Side-chain replacements in a minibinder against a Pseudobutyrivibrio FMN-binding protein

The target was an FMN-binding protein from Pseudobutyrivibrio, with this sequence: MYLTDLFKYKKMVKEMIVDLPDLNEVKDGVYEGFCDAILVKARIKTTIKDHKIENVELLQHVHEHGEAAEQMIDWINNEKSFDVGMVSGASNSCKVMLKAIENSLKNAVSA

Its site combined a helical stretch near the N terminus, rich in hydrophobic residues and lysines, with neighbouring loops and part of another helix. The binder was a 74-residue minibinder that presented two helices to this surface, and it started as: SRAQLEARLQALLHRAFVLMNRENDIEDQIAAAEAAGAGQGRRLRRLRRQLAVTERQIRMTTRMTLRVERMLAQ

Folding the sequences together gives this model.
Amino acid sequence: MYLTDLFKYKKMVKEMIVDLPDLNEVKDGVYEGFCDAILVKARIKTTIKDHKIENVELLQHVHEHGEAAEQMIDWINNEKSFDVGMVSGASNSCKVMLKAIENSLKNAVSA
Amino acid sequence: SRAQLEARLQALLHRAFVLMNRENDIEDQIAAAEAAGAGQGRRLRRLRRQLAVTERQIRMTTRMTLRVERMLAQ
């Protein structure tokens, strides 16, 4: 781990924009997505059924002290919504997870 | 020893990582409080104080890291 990676990581996550699609526009299916933010990485499986969130599964979370952010996955599954807020004190990991979800659905949106 | 310096370097890099996560989290909370508007003044003052402390800690930790890196390069 290098100081330059730390600063790149910090800037990348601070500037990260998550734009999750309207579920009505998402084809049903099982999708995998990955986000590599240098020091934090998330791999997620998103299952859409009847244009709704059936399940979100965290397949991989590379982090240090970001484990609290995993609660957000439980919130998503309980609410069946991506609009659940972020875990206070772990917003960087939450953003990376949300970006991995966005990436999983990138090719699932109807043209 | 070299092994001791390398262990210290990794501990400093680890601390810098934790501090940078904290800085981003505090900045996100400040942005959310500013967007919420009225009734947030006390929270914003607290968060801004915490941000200033965290930024100083990052500067200090970075200086110490650079010093240890120079010692390892000798």

All structures and binding outcomes described here were computed, and none was measured. Each variant was made from, and compared with, the best design so far, called the template.

The L66G variant ranked about level with the starting design, which remained the template. Leu66, on the binder's second helix, had rested against target Leu3, and glycine hardly reached it. Binder Thr62 picked up contact with Leu3, which may have offset the loss.

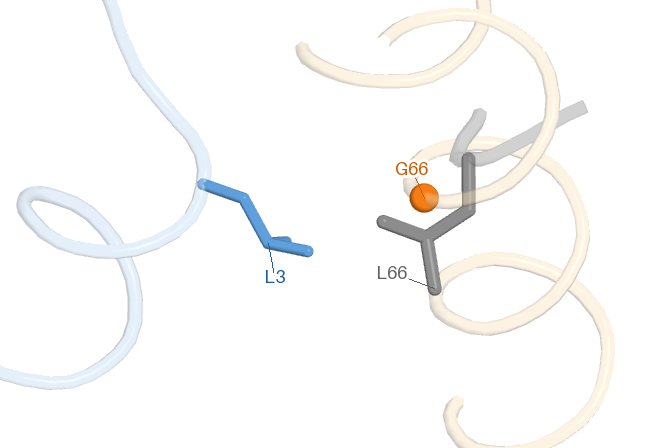
L66G beside target Leu3, with the old side chain in gray, the new residue in orange and the target in blue. Here and below, any dashes link polar atoms that lie close in one sampled model; the text goes by what most predictions agree on, which may be fewer bonds.

D25I ranked far worse. Asp25, on the first helix, had hydrogen-bonded to target Ser91 and the backbone of Gly89. Isoleucine still touched Gly89 but could form neither bond, and the salt bridge from binder Asp28 to target Lys95 also went. This edge of the site probably needed a hydrogen-bond acceptor.

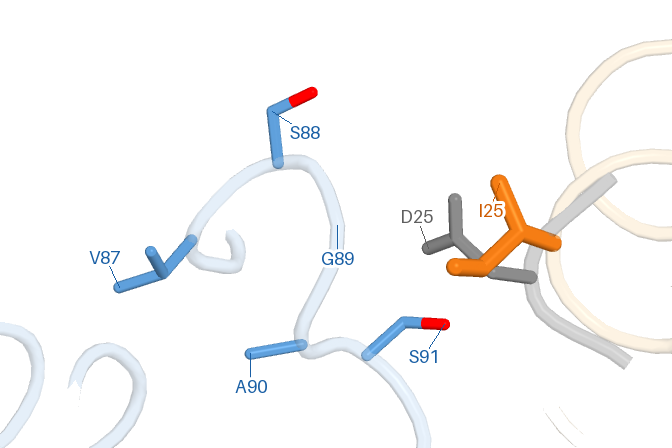
D25I with the target segment from Val87 to Ser91.

L13Y gave a better predicted binder and became the template. On the first helix, leucine had lain against target Met1, Tyr2 and Leu3, whereas tyrosine met only Tyr2 and Leu3. An aromatic ring may have suited that surface, but the contacts alone did not explain the gain.

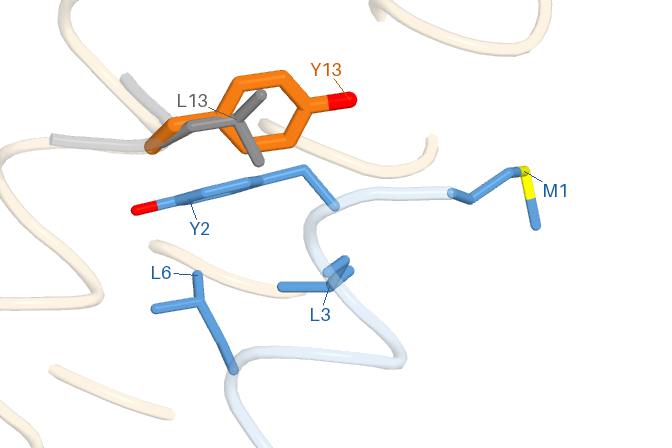
L13Y with target Met1, Tyr2, Leu3 and Leu6.

The combination H14Y+F17K+V18Y+T65F ranked far lower. Binder Phe17 had sat among target Leu6, Tyr9, Leu39 and Glu64; lysine formed a salt bridge with Glu64 but lost Tyr9. Binder position 14 switched its hydrogen bond from target His65 to Glu64, Tyr18 found no lasting partner, and Phe65 stayed on target Leu3. Putting a charge in a largely hydrophobic patch was a plausible cost, though it was not tested alone.

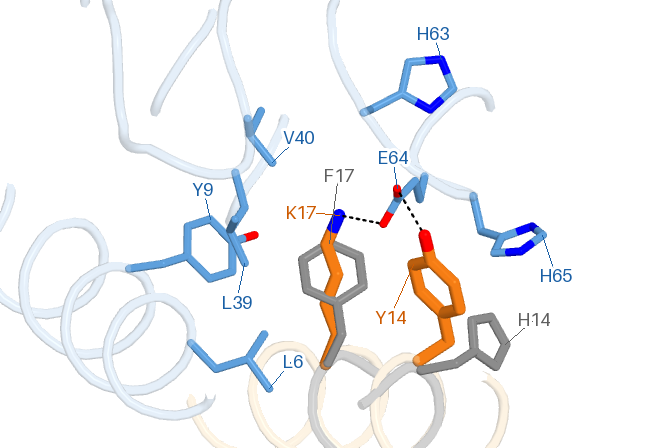
F17K and H14Y with target residues including Leu6, Tyr9, Leu39, Glu64 and His65.

N21W+D25S was a much poorer predicted binder. In the template, binder Asn21 hydrogen-bonded to target Tyr9 and Asn92, and binder Asp25 to Gly89 and Ser91. The variant could not be placed reliably on the target, so its contacts were unknown. A bulky indole, a shorter serine or both could have disrupted this polar network.

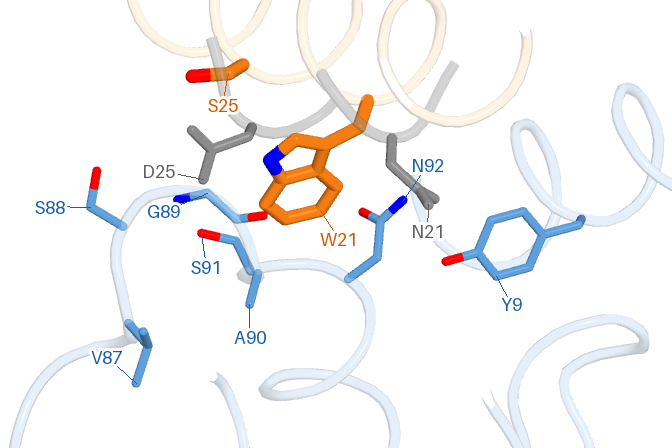
N21W and D25S with target Tyr9 and the segment from Val87 to Asn92.

With H14Y+M20W, the design ranked far worse. Binder Met20 had fitted against Leu6, Phe7 and Lys10 on the target's helix, while binder His14 bonded to His65. Again no trustworthy arrangement of the complex emerged. Tryptophan may have been too large for the methionine's space, but Tyr14 could also have contributed.

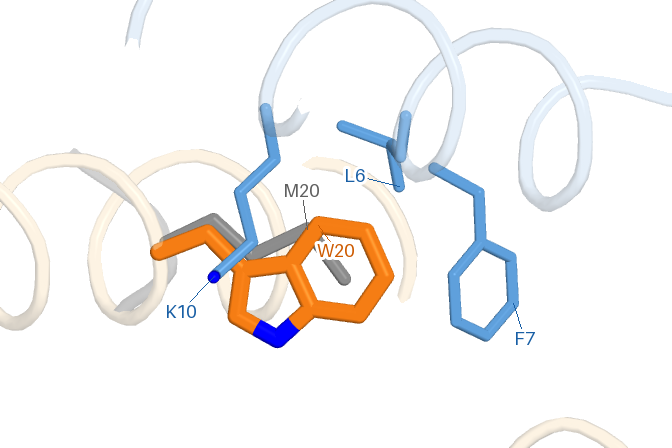
M20W with target Leu6, Phe7 and Lys10.

M20L+T65M ranked lower than the template. Binder Leu20 kept the methionine's partners, and Met65, on the second helix, reached target Leu6 as well as Leu3. Binder Tyr13, Val18 and Thr62 also gained contacts. The added packing thus brought no net benefit, and the contacts left the decline unexplained.

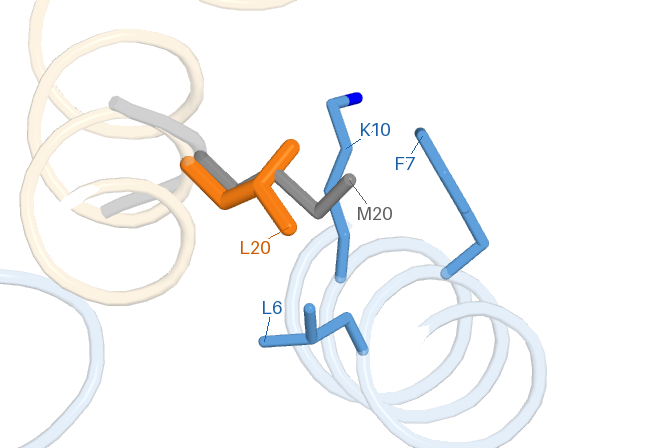
M20L with target Leu6, Phe7 and Lys10.

H14R+M20V ranked higher and was carried forward. Arg14 gave up the histidine's hydrogen bond and only grazed target Glu64 and His65. Val20 kept target Leu6 and Lys10 but exchanged Phe7 for Tyr9. Binder Ile58 took over from Thr62 against Phe7, and binder Val18 met His65. The compact valine may have let the helices settle differently, although this variant did not separate the two replacements.

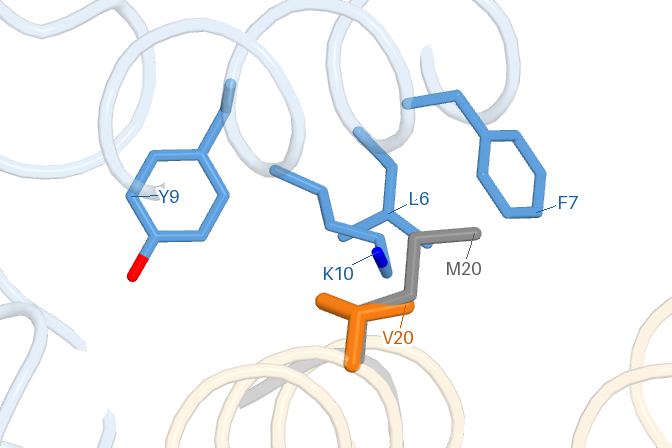
M20V with target Leu6, Phe7, Tyr9 and Lys10.

E23D+D28M+T62V+T65V was a better predicted binder and became the new template. On the first helix, the shorter Asp23 preserved the salt bridge to target Lys10, while Met28 traded a salt bridge with target Lys95 for packing against Met86 and Ser91. On the second, Val62 settled against target Leu3 and Phe7, which threonine had only brushed, and Val65 stayed on Leu3. The added nonpolar surface plausibly helped, but the credit belonged to the set.

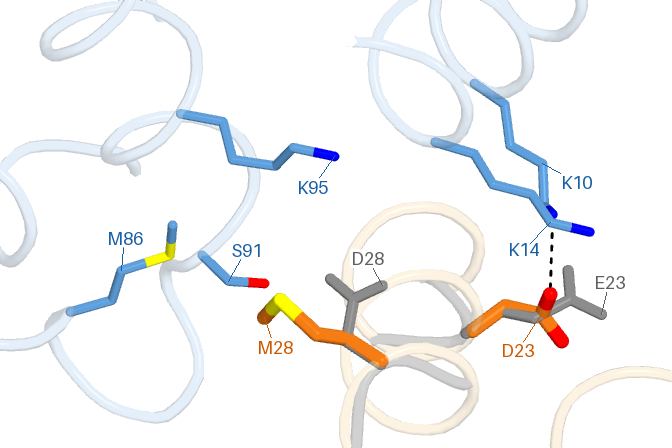
D28M and E23D with target Lys10, Lys14, Met86, Ser91 and Lys95.

F17Y+V18A+I58L+L66Y left the rank essentially unchanged and was not kept. Tyr17 held target Leu6, Tyr9, Leu39 and Glu64, but not Val40 and His65, which Phe17 also reached in this template. Ala18 lost His65 as well. Binder Leu58 and Tyr66 maintained the contacts with target Phe7 and Leu3, respectively. Retaining a ring at position 17 may have made the set tolerable.

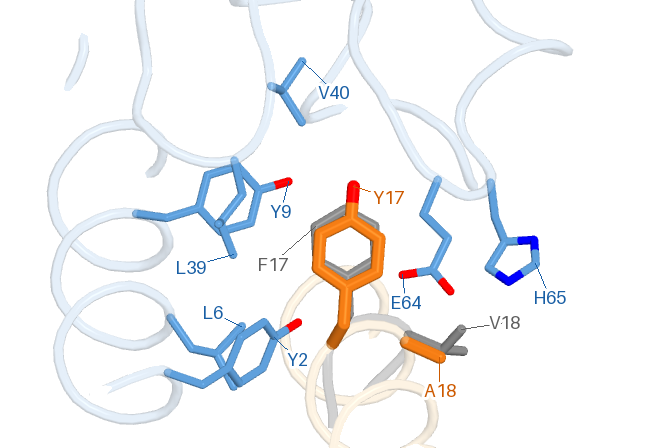
F17Y and V18A with target residues including Leu6, Tyr9, Leu39, Val40, Glu64 and His65.

R14H+V62T ranked about the same, so the template stood. His14 hydrogen-bonded to target Glu64 and His65, while Thr62 drew back from target Leu3 and Phe7, and binder Val18 lost His65. Either the gains and losses cancelled or none mattered much.

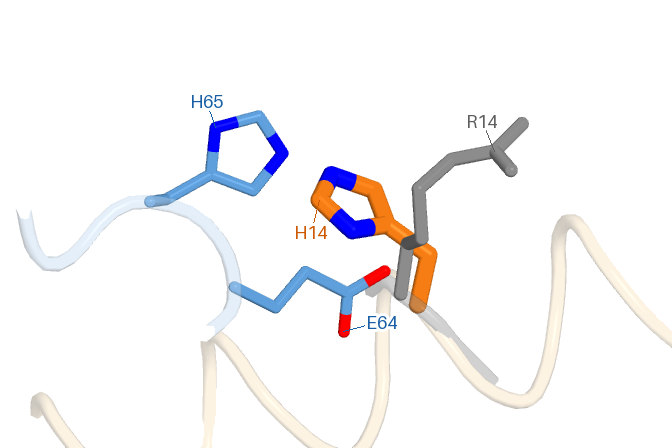
R14H with target Glu64 and His65.

The N21L+E27W variant ranked far lower. Leu21 lay against target Tyr9 and Asn92 and bonded to Asn92 through its backbone, but the asparagine's side-chain hydrogen bonds were gone. Trp27 touched target Lys14 without the glutamate's salt bridge. Binder Phe17 and Val20 also lost Tyr9, and Val18 lost His65, suggesting a disturbance that spread along the first helix.

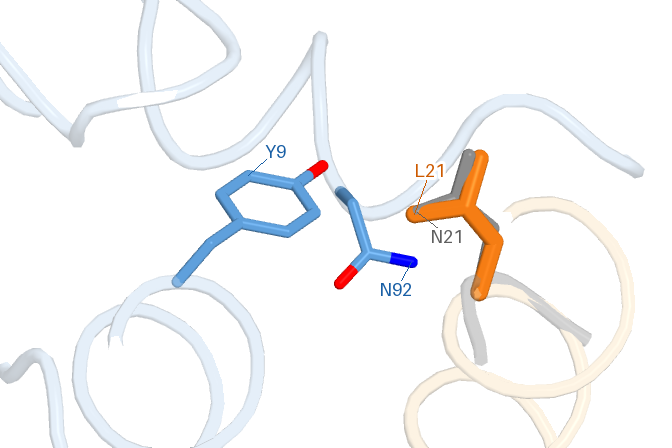
N21L with target Tyr9 and Asn92.

R14H alone ranked level with the template and was not adopted. Histidine gained the hydrogen bond to target His65 that arginine lacked, while binder Val18 lost contact with that residue. This indifference hinted that the earlier gain from H14R+M20V owed more to the valine.

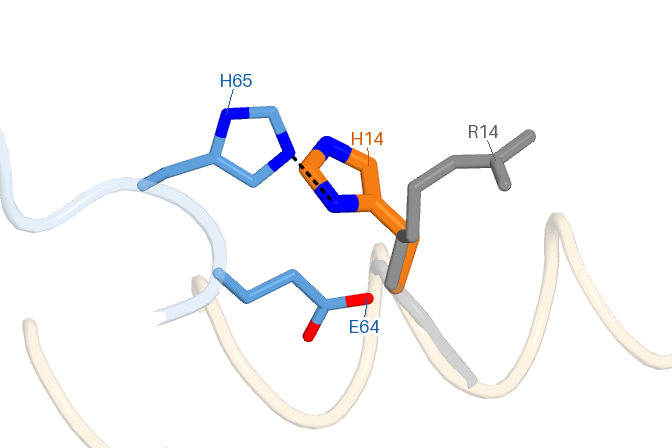
R14H beside target Glu64 and His65.

Y13R+V65T was neither a clearly better nor a clearly poorer predicted binder, and the template stayed. Arg13 leaned on target Tyr2, as tyrosine had, and added a backbone hydrogen bond to it. Thr65, similar in shape to valine, remained against target Leu3. Neither the ring at 13 nor a wholly nonpolar residue at 65 seemed essential here.

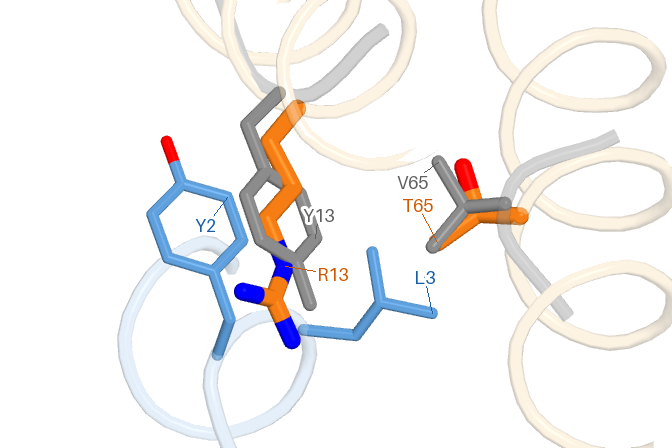
Y13R and V65T with target Tyr2 and Leu3.

E27R made no appreciable difference to the rank and was not retained. It removed the binder's salt bridge to target Lys14 and set a positive charge near both Lys10 and Lys14. Repulsion might have been expected, but perhaps these long, flexible side chains were well screened by solvent. By inference, the fall with N21L+E27W was unlikely to reflect the lost salt bridge alone.

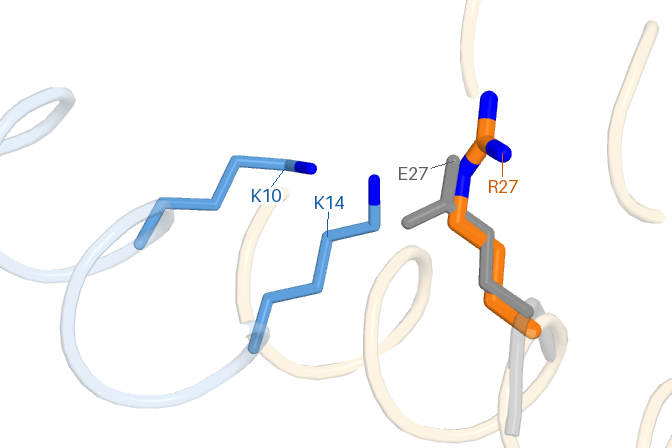
E27R with target Lys10 and Lys14.

R14P ranked on a par with the template, which was kept. Arginine had only skimmed target Glu64 and His65, and proline scarcely met His65, so there was little contact to lose. Proline usually strains a helix, but no such penalty was evident in the prediction.

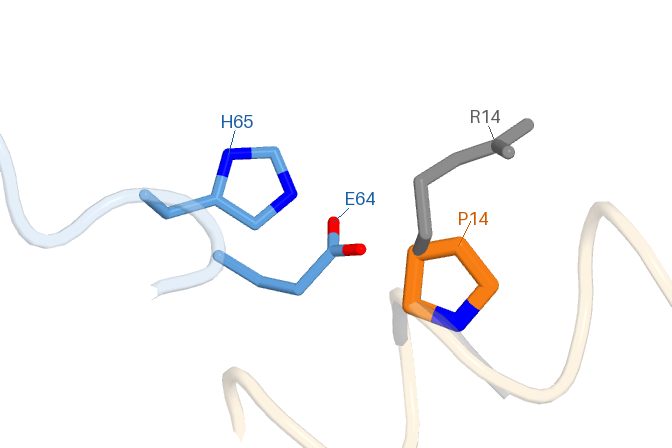
R14P with target Glu64 and His65.

Y13Q+N24V ranked worse. Gln13 stayed against target Tyr2 and added a backbone hydrogen bond, much as arginine had. Binder Asn24 had bonded to target Asn92 and to both the side chain and backbone of Lys10; valine merely touched Asn92. Binder Asn21 gained packing against Asn92, and Met28 lost target Met86. The missing amide at 24 was the likelier cause, though it was not isolated.

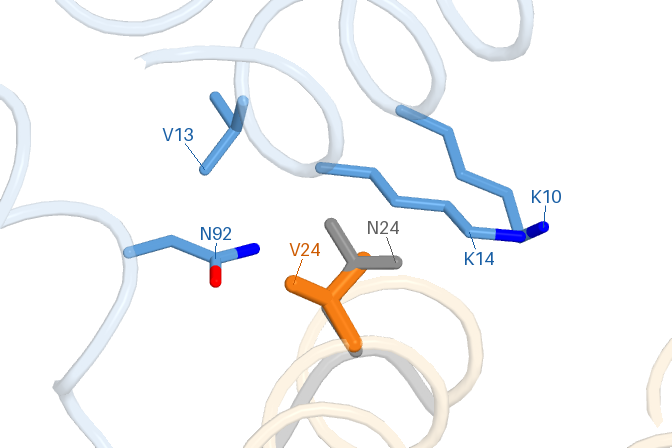
N24V with target Lys10, Val13, Lys14 and Asn92.

The best design overall carried L13Y+H14R+M20V+E23D+D28M+T62V+T65V. It ranked far better than the start, and its interface was predicted with confidence. Its sequence was: SRAQLEARLQALYRRAFVLVNRDNDIEMQIAAAEAAGAGQGRRLRRLRRQLAVTERQIRMTVRMVLRVERMLAQ

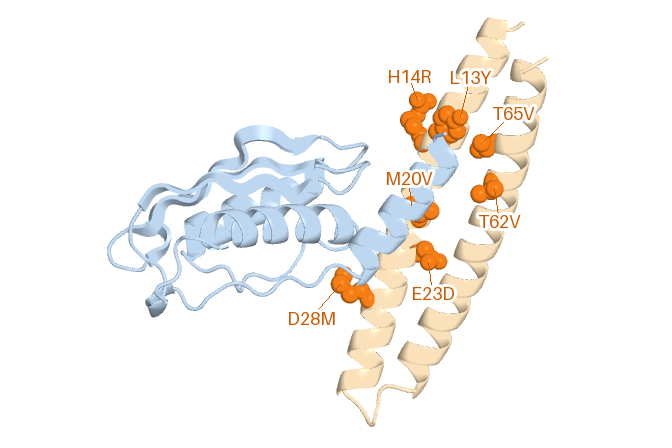
The whole final complex, with the target in pale blue, the binder in pale orange and the side chains that differ from the start as orange spheres.

Against this target, the predictions favored a first helix with a hydrophobic patch followed by a polar one. The hydrophobic part did best with an aromatic residue at binder position 17, against target Leu6, Tyr9 and Leu39, and a compact valine at 20. Nearby, tyrosine outranked leucine at 13, though arginine also appeared acceptable. The polar part favored Asn21, Asn24 and Asp25, hydrogen-bonding to target Tyr9, Lys10, Ser91 and Asn92, with only Asp25 supported by a single replacement. An acid at 23, methionine at 28 and valines at 62 and 65 were favored as a group, the valines facing target Leu3, although threonine seemed tolerable in place of either. Binder positions 14, 27 and 66 accepted quite different side chains. The predictions argued against a hydrophobic residue at 25 and, from combined replacements only, against hydrophobic residues at 21 or 24, lysine at 17 and a bulky ring at 20.